The target was a DUF2513 domain-containing protein from Bacillaceae.

Target sequence: MKLNQDCVRDLLLELEEKLTINDYFLLPHFNNLDTVSKHGFDDTFYSFKKLVEANYLNGSCKYGSNELINLSIDSISWDGHQFLDTIRDNVIWSKTKTAASSLSSVSISIMSALATSYLKQQFGL

Starting nanobody, numbered sequentially along the chain: EVQLVESGGGLVQAGGSLRLFCAASGFTFRSLYDAWLRQAPGKRREWVALILSSGTTYYADSVKDRFTISRDNAKNTVSLQMNSLKPEDTAIYFCARRGIDGETLWGQGTQVTVSS

Predicted complex (target, then binder):
């Protein structure tokens, strides 16, 4: 399944807005995300799993009888916040997606590295 | 005037090795990344290896631990060392360069054929 890059960014932005220090999302909250309405459950859940694997989200999921029965999203990690801050700017994000378009299906780590490179060049570093 | 030219392709038996080279001509090199991609008959082009301006490297899972991308700034070349070759590695291999200025350059491709 291919990673939907815009879904990844949309999910992080929505979680930053809606997660609070005393709460975390469970499966019903996840299903009601605007990101799910826009991109569909499958893309959003795949994005969630890949963000957890990359250590950008703190969360987990639980299966029973070969189907998803629960998930939790506790927080965006420190690395996840840094990634989000790098891609929050629409110009940086557009350039990062365009740079990656010559490559098939790149990982979140590659997207992060490309975005960081553009940010550094913006400041002459 | 900038050209990318691949070389080093050919026929090799399974388990063998090849080294591909990509030479850039025409100007001083400033890239965001250099990459190797491949296209097998009847399949979509897929990325194989990537090297950033920082020197950080990435590999597709199918070639990890078998292929190594390298860059030689003095010679203005990028190379791909391919070890433990398999018949499924048979493809046309392309080098690509994404410039800081937003331009992507492509080579013409070099054929790699791995016989069983």
């Amino acid at each position: 399944m291919k990673l939907n890059q815009d879904c990844v960014r949309d999910l992080l932005l929505e979680l930053e807005e809606k997660l609070t220090i005393n709460d975390y999302f469970l499966l019903p909250h996840f299903n009601n995300l605007d990101t799910v309405s826009k991109h569909g459950f499958d893309d959003t859940f795949y994005s969630f799993k890949k963000l957890v694997e990359a250590n950008y989200l703190n969360g987990s999921c639980k299966y029973g009888s070969n189907e998803l029965i629960n998930l939790s999203i506790d927080s965006i990690s420190w690395d996840g916040h840094q990634f989000l801050d790098t891609i929050r700017d629409n110009v940086i994000w557009s350039k990062t997606k365009t740079a990656a378009s010559s490559l098939s299906s790149v990982s979140i780590s590659i997207m992060s590295a490309l975005a960081t490179s553009y940010l550094k060049q913006q400041f002459g570093l | 005037e900038v050209q990318l030219v691949e070389s080093g392709g050919g026929l090799v038996q399974a388990g063998g090795s090849l080294r591909l080279f990509c030479a850039a001509s025409g100007f001083t090199f400033r890239s965001l990344y250099d990459a190797w991609l491949r296209q097998a008959p009847g399949k979509r082009r897929e990325w194989v290896a990537l090297i950033l301006s920082s020197g950080t490297t990435y590999y597709a899972d199918s070639v990890k631990d078998r292929f190594t991308i390298s860059r030689d700034n003095a010679k203005n070349t990028v190379s791909l060392q391919m070890n433990s070759l398999k018949p499924e590695d048979t493809a046309i291999y392309f080098c690509a360069r994404r410039g800081i200025d937003g331009e992507t350059l492509w080579g013409q491709g070099t054929q790699v054929t791995v016989s069983s």

Every structure and every change in binding described here was a computed prediction, not a measurement.

The first mutant changed the nanobody's tyrosine 33 to proline in CDR1 and threonine 104 to valine in CDR3. Tyr33 had hydrogen-bonded to the backbone of the target's Ala99 and rested against Ala99, Leu103 and Leu114, while Thr104 only grazed target Ser102. Computed binding went down sharply, and the complex could not be modelled reliably. Losing the aromatic ring to a backbone-constraining proline was a plausible cause, though the edits were not tested separately.

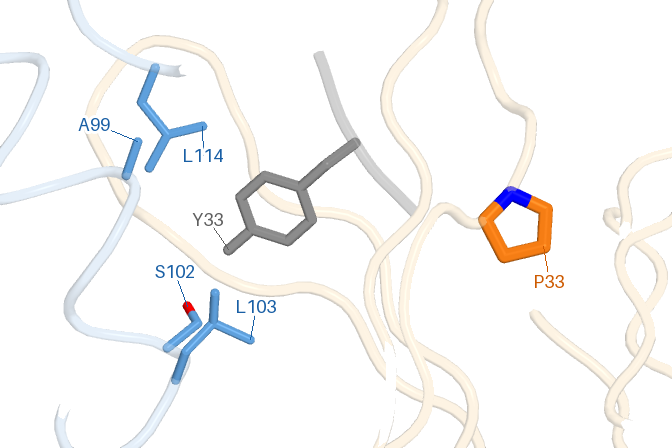
Tyrosine 33 to proline, overlaid on the starting pose near target Ala99, Ser102, Leu103 and Leu114, with the old side chain gray, the new one orange and target residues blue. Each close-up shows one of several predicted models, with close polar atoms joined by dashes; the text counts only contacts that most of the models share.

The next mutant changed serine 53 to aspartate in CDR2, along with glycine 99 to glutamine and glutamate 103 to proline in CDR3. None of the old residues had consistently touched the target. The combination was predicted to be beneficial and became the incumbent. Of the new residues, only Gln99 brushed the target, at Tyr118, but the unedited Thr104 now lay against target Ser102 and hydrogen-bonded to it. Replacing a flexible glycine and adding a proline may have steadied CDR3, although no single edit could be credited.

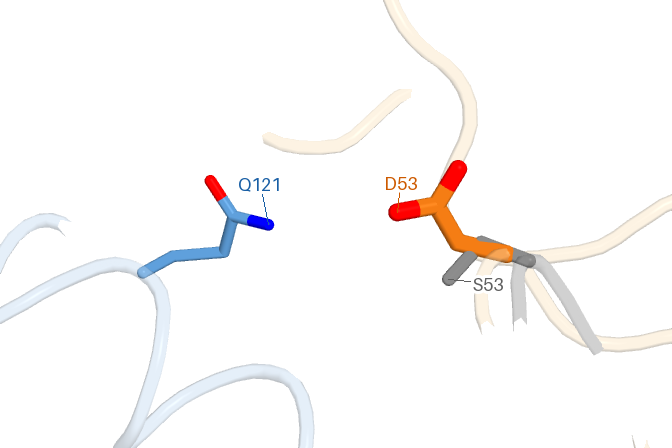
Serine 53 to aspartate, shown with target Gln121.

Three edits followed together: leucine 32 to isoleucine, tyrosine 33 to histidine and tyrosine 58 to phenylalanine. Leu32, in CDR1, now sat against target Leu114 and Tyr118, Tyr33 still met Ala99, Leu103 and Leu114, and Tyr58, in CDR2, covered Ile110 and Ala113. The set was predicted to be highly deleterious, leaving no trustworthy binding arrangement. Histidine's smaller, more polar ring may have suited the target's leucines poorly, but the other edits could have contributed.

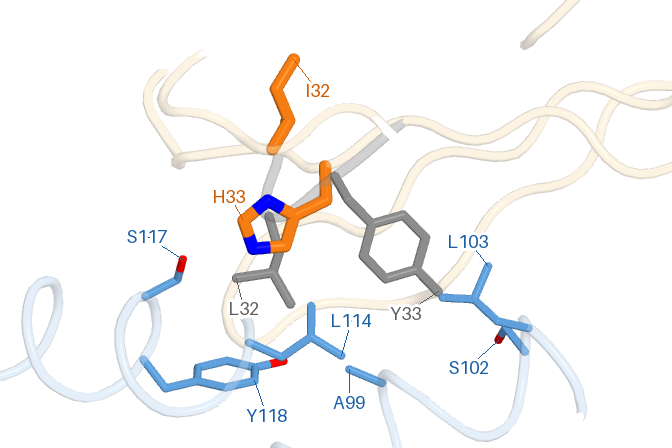
Tyrosine 33 to histidine and leucine 32 to isoleucine, overlaid on the incumbent's pose near target Ala99, Leu103, Leu114 and Tyr118.

Then came a single CDR2 edit, leucine 52 to valine, at a position that leaned on Ala113 in a target helix. Computed binding went up, and this mutant took over as the incumbent. Val52 kept the Ala113 contact, while the nanobody's Tyr58 reached target Ser109 and its Asp101 gained a hydrogen bond to target Gln121. The shorter side chain perhaps let the surrounding loops settle more snugly in this design.

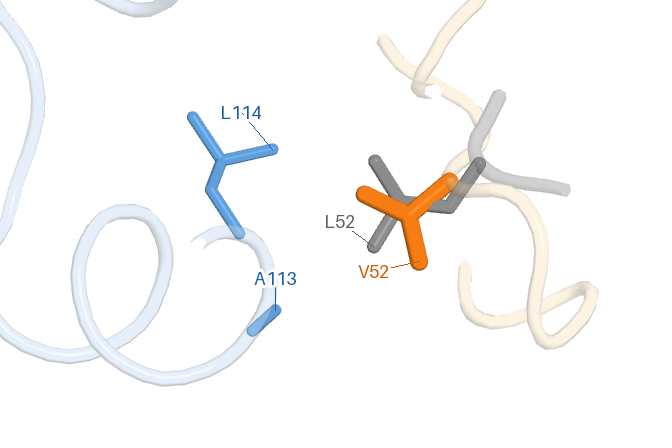
Leucine 52 to valine, beside target Ala113 and Leu114.

Nearby in CDR2, leucine 50 was changed to glutamine. The leucine had nestled against target Leu103 and Ile110. On its own, this edit was predicted to be very harmful, and the nanobody could no longer be placed with confidence. The likely reason was that a polar amide among hydrocarbon side chains gave up its water without finding hydrogen-bond partners in return.

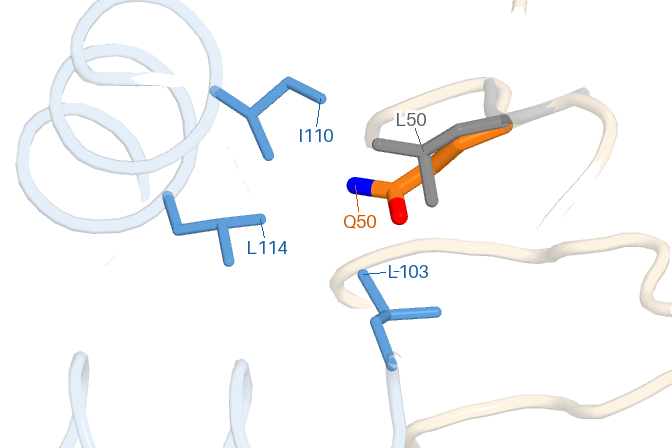
Leucine 50 to glutamine, overlaid on the incumbent's pose near target Leu103, Ile110 and Leu114.

Another mutant changed only tyrosine 33 to phenylalanine, removing the hydroxyl from the residue that hydrogen-bonded to the target's Ala99 backbone and touched Ala99, Leu103 and Leu114. The edit was predicted to be neutral, so the incumbent stayed. Phe33 lost the hydrogen bond but preserved the other contacts, suggesting that the ring did most of the work here.

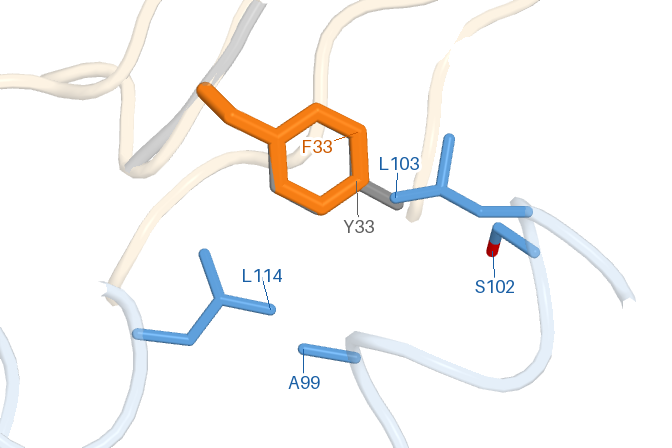
Tyrosine 33 to phenylalanine, among target Ala99, Ser102, Leu103 and Leu114.

Leucine 32 to glycine was next paired with aspartate 101 to asparagine. Leu32 had lain against target Leu114 and Tyr118, and Asp101, in CDR3, had hydrogen-bonded to Gln121. Computed binding fell steeply, with no dependable model of the complex. Glycine removed a hydrophobic side chain altogether, whereas asparagine could in principle still hydrogen-bond, so position 32 was the likelier culprit, though this remained untested.

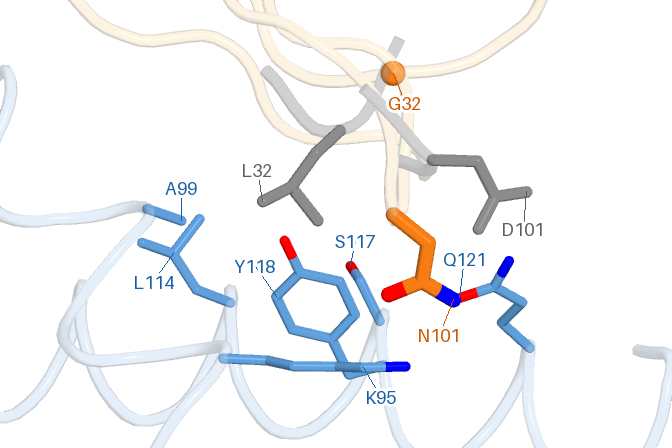
Aspartate 101 to asparagine and leucine 32 to glycine, overlaid on the incumbent's pose near target Leu114, Tyr118 and Gln121.

The following mutant combined valine 52 to tryptophan, arginine 98 to tryptophan and threonine 104 to methionine. Val52 had touched target Ala113, Arg98 in CDR3 had touched Ala99, and Thr104 had hydrogen-bonded to Ser102. Together they were predicted to be strongly deleterious, and no convincing pose emerged. The added bulk may have crowded the interface, and methionine could not reproduce threonine's hydroxyl bond.

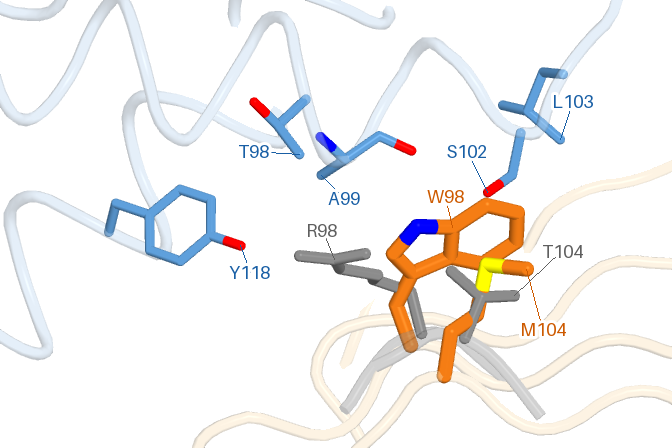
Arginine 98 to tryptophan and threonine 104 to methionine, overlaid on the incumbent's pose near target Thr98, Ala99 and Ser102.

In CDR3, isoleucine 100 was then changed to glycine. The isoleucine had pressed against target Tyr118 and Gln121. This edit was predicted to be harmful, though the complex could still be modelled. Gly100 only skimmed those residues, and the interface shifted: the nanobody's Leu32, Val52 and Asp101 lost their respective contacts with target Leu114, Ala113 and Gln121. New contacts with target Thr98, Leu103 and Ser117 did not compensate. A substantial side chain at position 100 apparently helped hold the nanobody in register along the helix.

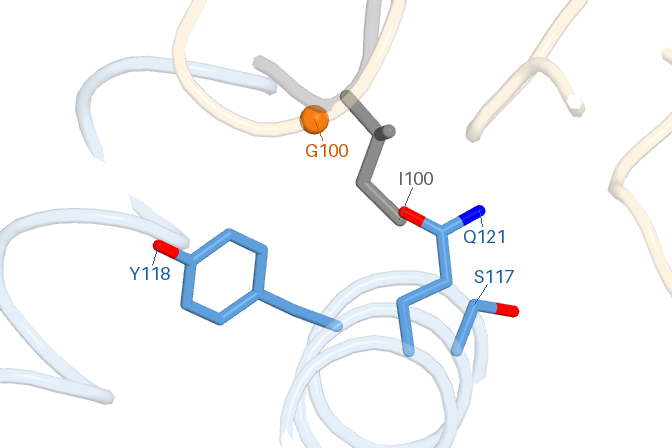
Isoleucine 100 to glycine, facing target Ser117, Tyr118 and Gln121.

A further CDR3 mutant changed arginine 98 to tyrosine and isoleucine 100 to phenylalanine. Arg98 had rested on target Ala99, and Ile100 on Tyr118 and Gln121. The pair was predicted to be helpful and was carried forward as the incumbent. Tyr98 retained the Ala99 contact, Phe100 spread across target Ser117, Tyr118 and Gln121, and the nanobody's Val52 now reached Leu114. Broad rings probably covered this uncharged surface better, although the share due to each edit was unknown.

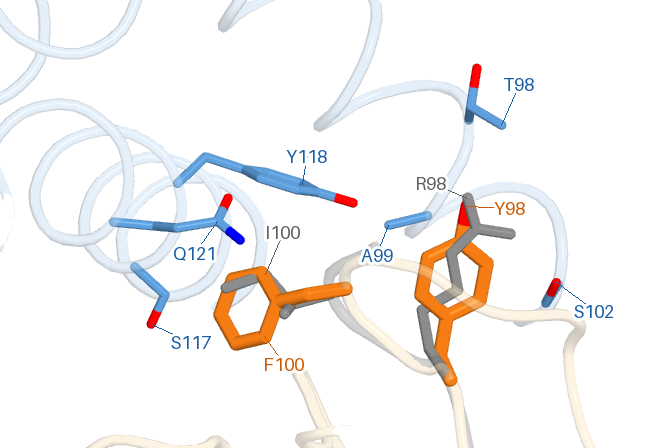
Isoleucine 100 to phenylalanine and arginine 98 to tyrosine, near target Ala99, Ser117, Tyr118 and Gln121.

Next were arginine 30 to serine, phenylalanine 100 to tyrosine and aspartate 101 to proline. All three old residues met target Gln121: Arg30 faintly from CDR1, Phe100 while also covering Ser117 and Tyr118, and Asp101 through its hydrogen bond. Computed binding dropped a long way, and the nanobody's placement became uncertain. Proline could not keep that bond and may have distorted CDR3, but the other edits could not be cleared.

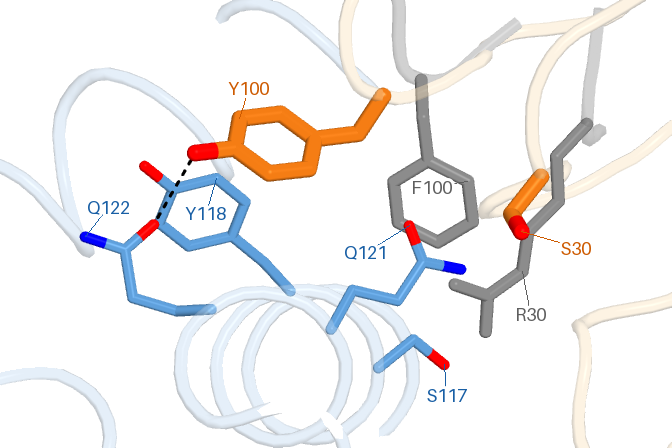
Phenylalanine 100 to tyrosine and arginine 30 to serine, near target Ser117, Tyr118, Gln121 and Gln122.

Tyrosine 33 to phenylalanine returned, this time with valine 52 to leucine. Tyr33 still held its backbone hydrogen bond to target Ala99 and its contacts with Leu103 and Leu114, while Val52 touched Ala113 and Leu114. Computed binding stayed about level, and the incumbent was retained. Phe33 again kept all but the hydrogen bond, and Leu52 touched only Ala113. The nanobody's Tyr58 lost target Ser109, while its Tyr98 gained Ser102. Valine's earlier advantage thus seemed to depend on the surrounding residues.

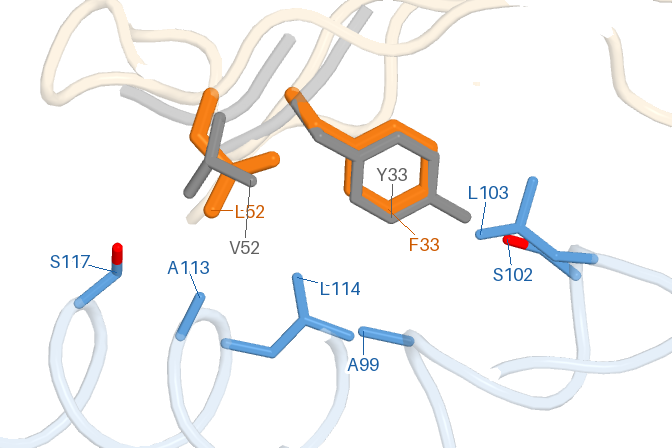
Tyrosine 33 to phenylalanine and valine 52 to leucine, near target Ala99, Leu103, Ala113 and Leu114.

Another mutant spanned all three CDRs, with leucine 32 to tyrosine, serine 54 to aspartate and tyrosine 98 to leucine. Leu32 had sat against target Leu114 and Tyr118, Ser54 had just reached Ser117, and Tyr98 had lain on Ala99. The prediction was severely deleterious, with no reliable complex to inspect. Tyrosine may have been too large for position 32, or a new negative charge beside the nanobody's Asp53 may have been costly.

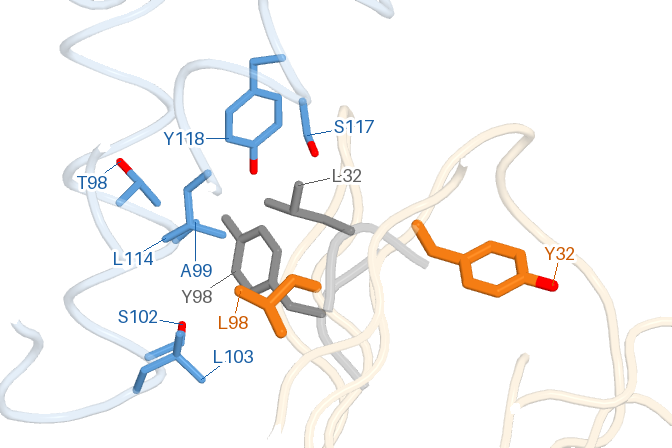
Tyrosine 98 to leucine and leucine 32 to tyrosine, near target Ala99, Leu114, Ser117 and Tyr118.

Arginine 30 to histidine was then tried alone, replacing a residue in only glancing contact with target Gln121. It was predicted to be harmless but brought no gain, so the incumbent remained. His30 made no lasting contact with the target, consistent with a peripheral position that contributed little.

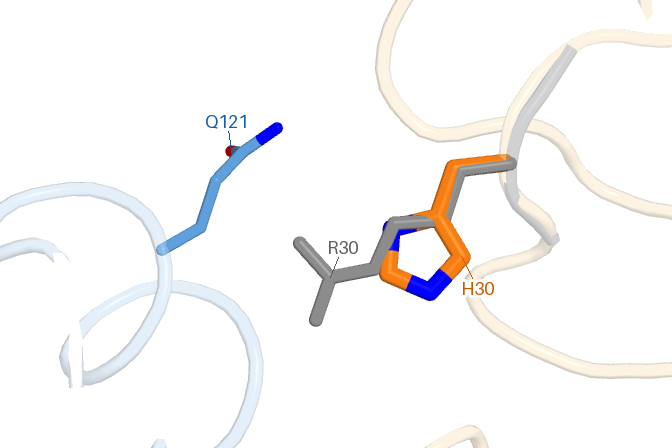
Arginine 30 to histidine, shown with target Gln121.

Tyrosine 33 to tryptophan came next, together with leucine 50 to lysine. Both old residues had touched target Leu103, with Tyr33 also meeting Ala99 and Leu114, and Leu50 meeting Ile110. Computed binding went far down, and no credible pose was found. Lysine probably put a charge into the hydrophobic patch where glutamine had already fared badly, and the larger tryptophan ring may have added strain.

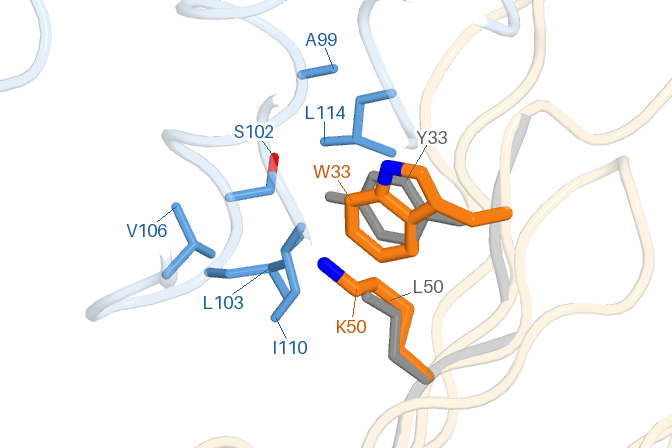
Tyrosine 33 to tryptophan and leucine 50 to lysine, overlaid on the incumbent's pose near target Ala99, Leu103, Ile110 and Leu114.

Leucine 50 to phenylalanine was combined with tyrosine 58 to valine and aspartate 101 to phenylalanine. Leu50 had contacted target Leu103 and Ile110, Tyr58 had spanned Ser109, Ile110 and Ala113, and Asp101 had hydrogen-bonded to Gln121. This mutant was predicted to be very harmful, and its binding mode was left unresolved. All the new residues were hydrophobic, but that was evidently not enough: Phe50 may have been too bulky, Val58 too short, and Phe101 could not supply the hydrogen bond.

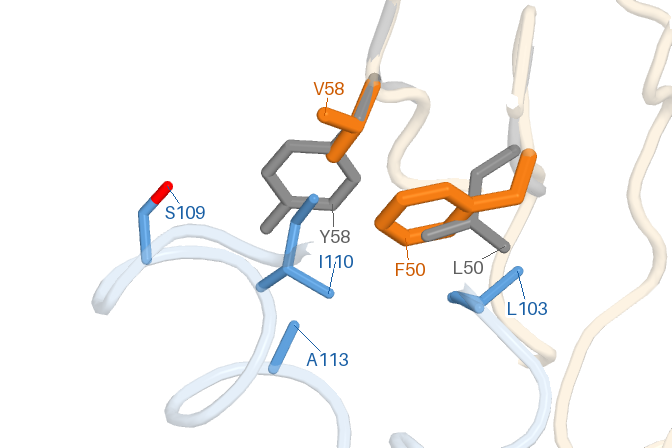
Tyrosine 58 to valine and leucine 50 to phenylalanine, overlaid on the incumbent's pose near target Leu103, Ser109, Ile110 and Ala113.

The best design overall was therefore the incumbent carrying Val52, Asp53, Tyr98, Gln99, Phe100 and Pro103. Its predicted binding was far better than that of the starting nanobody, and its interface was modelled with confidence.

Final sequence: EVQLVESGGGLVQAGGSLRLFCAASGFTFRSLYDAWLRQAPGKRREWVALIVDSGTTYYADSVKDRFTISRDNAKNTVSLQMNSLKPEDTAIYFCARYQFDGPTLWGQGTQVTVSS

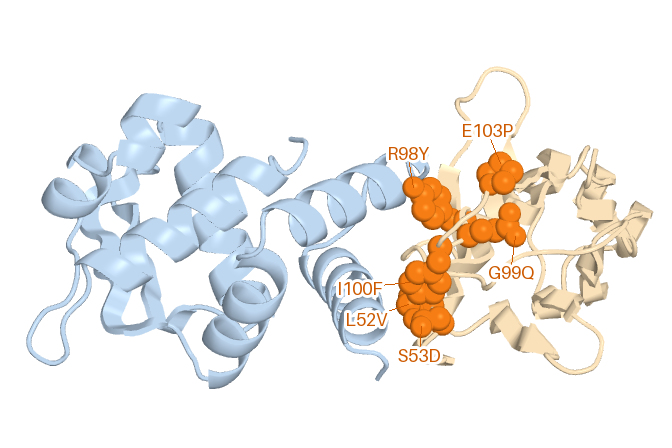
The whole final complex, with the target pale blue, the nanobody pale orange and side chains that differ from the start as orange spheres.

Taken together, the predictions favored closely fitted hydrophobic and aromatic side chains over the target's Ala99, Leu103, Ile110, Ala113, Leu114 and Tyr118. On the nanobody, that meant leucine at 32 and 50, tyrosine or phenylalanine at 33, and valine or leucine at 52. Tyrosine at 58 covered target Ile110 and Ala113, while the never-edited framework Trp47 met Leu103 and Ile110 and hydrogen-bonded to the Ser105 backbone. In CDR3, the predictions favored tyrosine at 98 together with phenylalanine at 100. The nanobody's Asp53 and Asp101 added hydrogen bonds to target Ser117 and Gln121 in the final model, though neither bond's value was tested alone.

The clearest things to avoid were a polar side chain at nanobody position 50 and the loss of the side chain at 100. Mutants that changed Leu32 or Asp101, or gave position 33 anything but tyrosine or phenylalanine, also had much weaker predicted binding, but always carried other edits. The Tyr33 hydroxyl and Arg30 appeared dispensable, so what the predictions favored above all was a nonpolar surface of the right shape.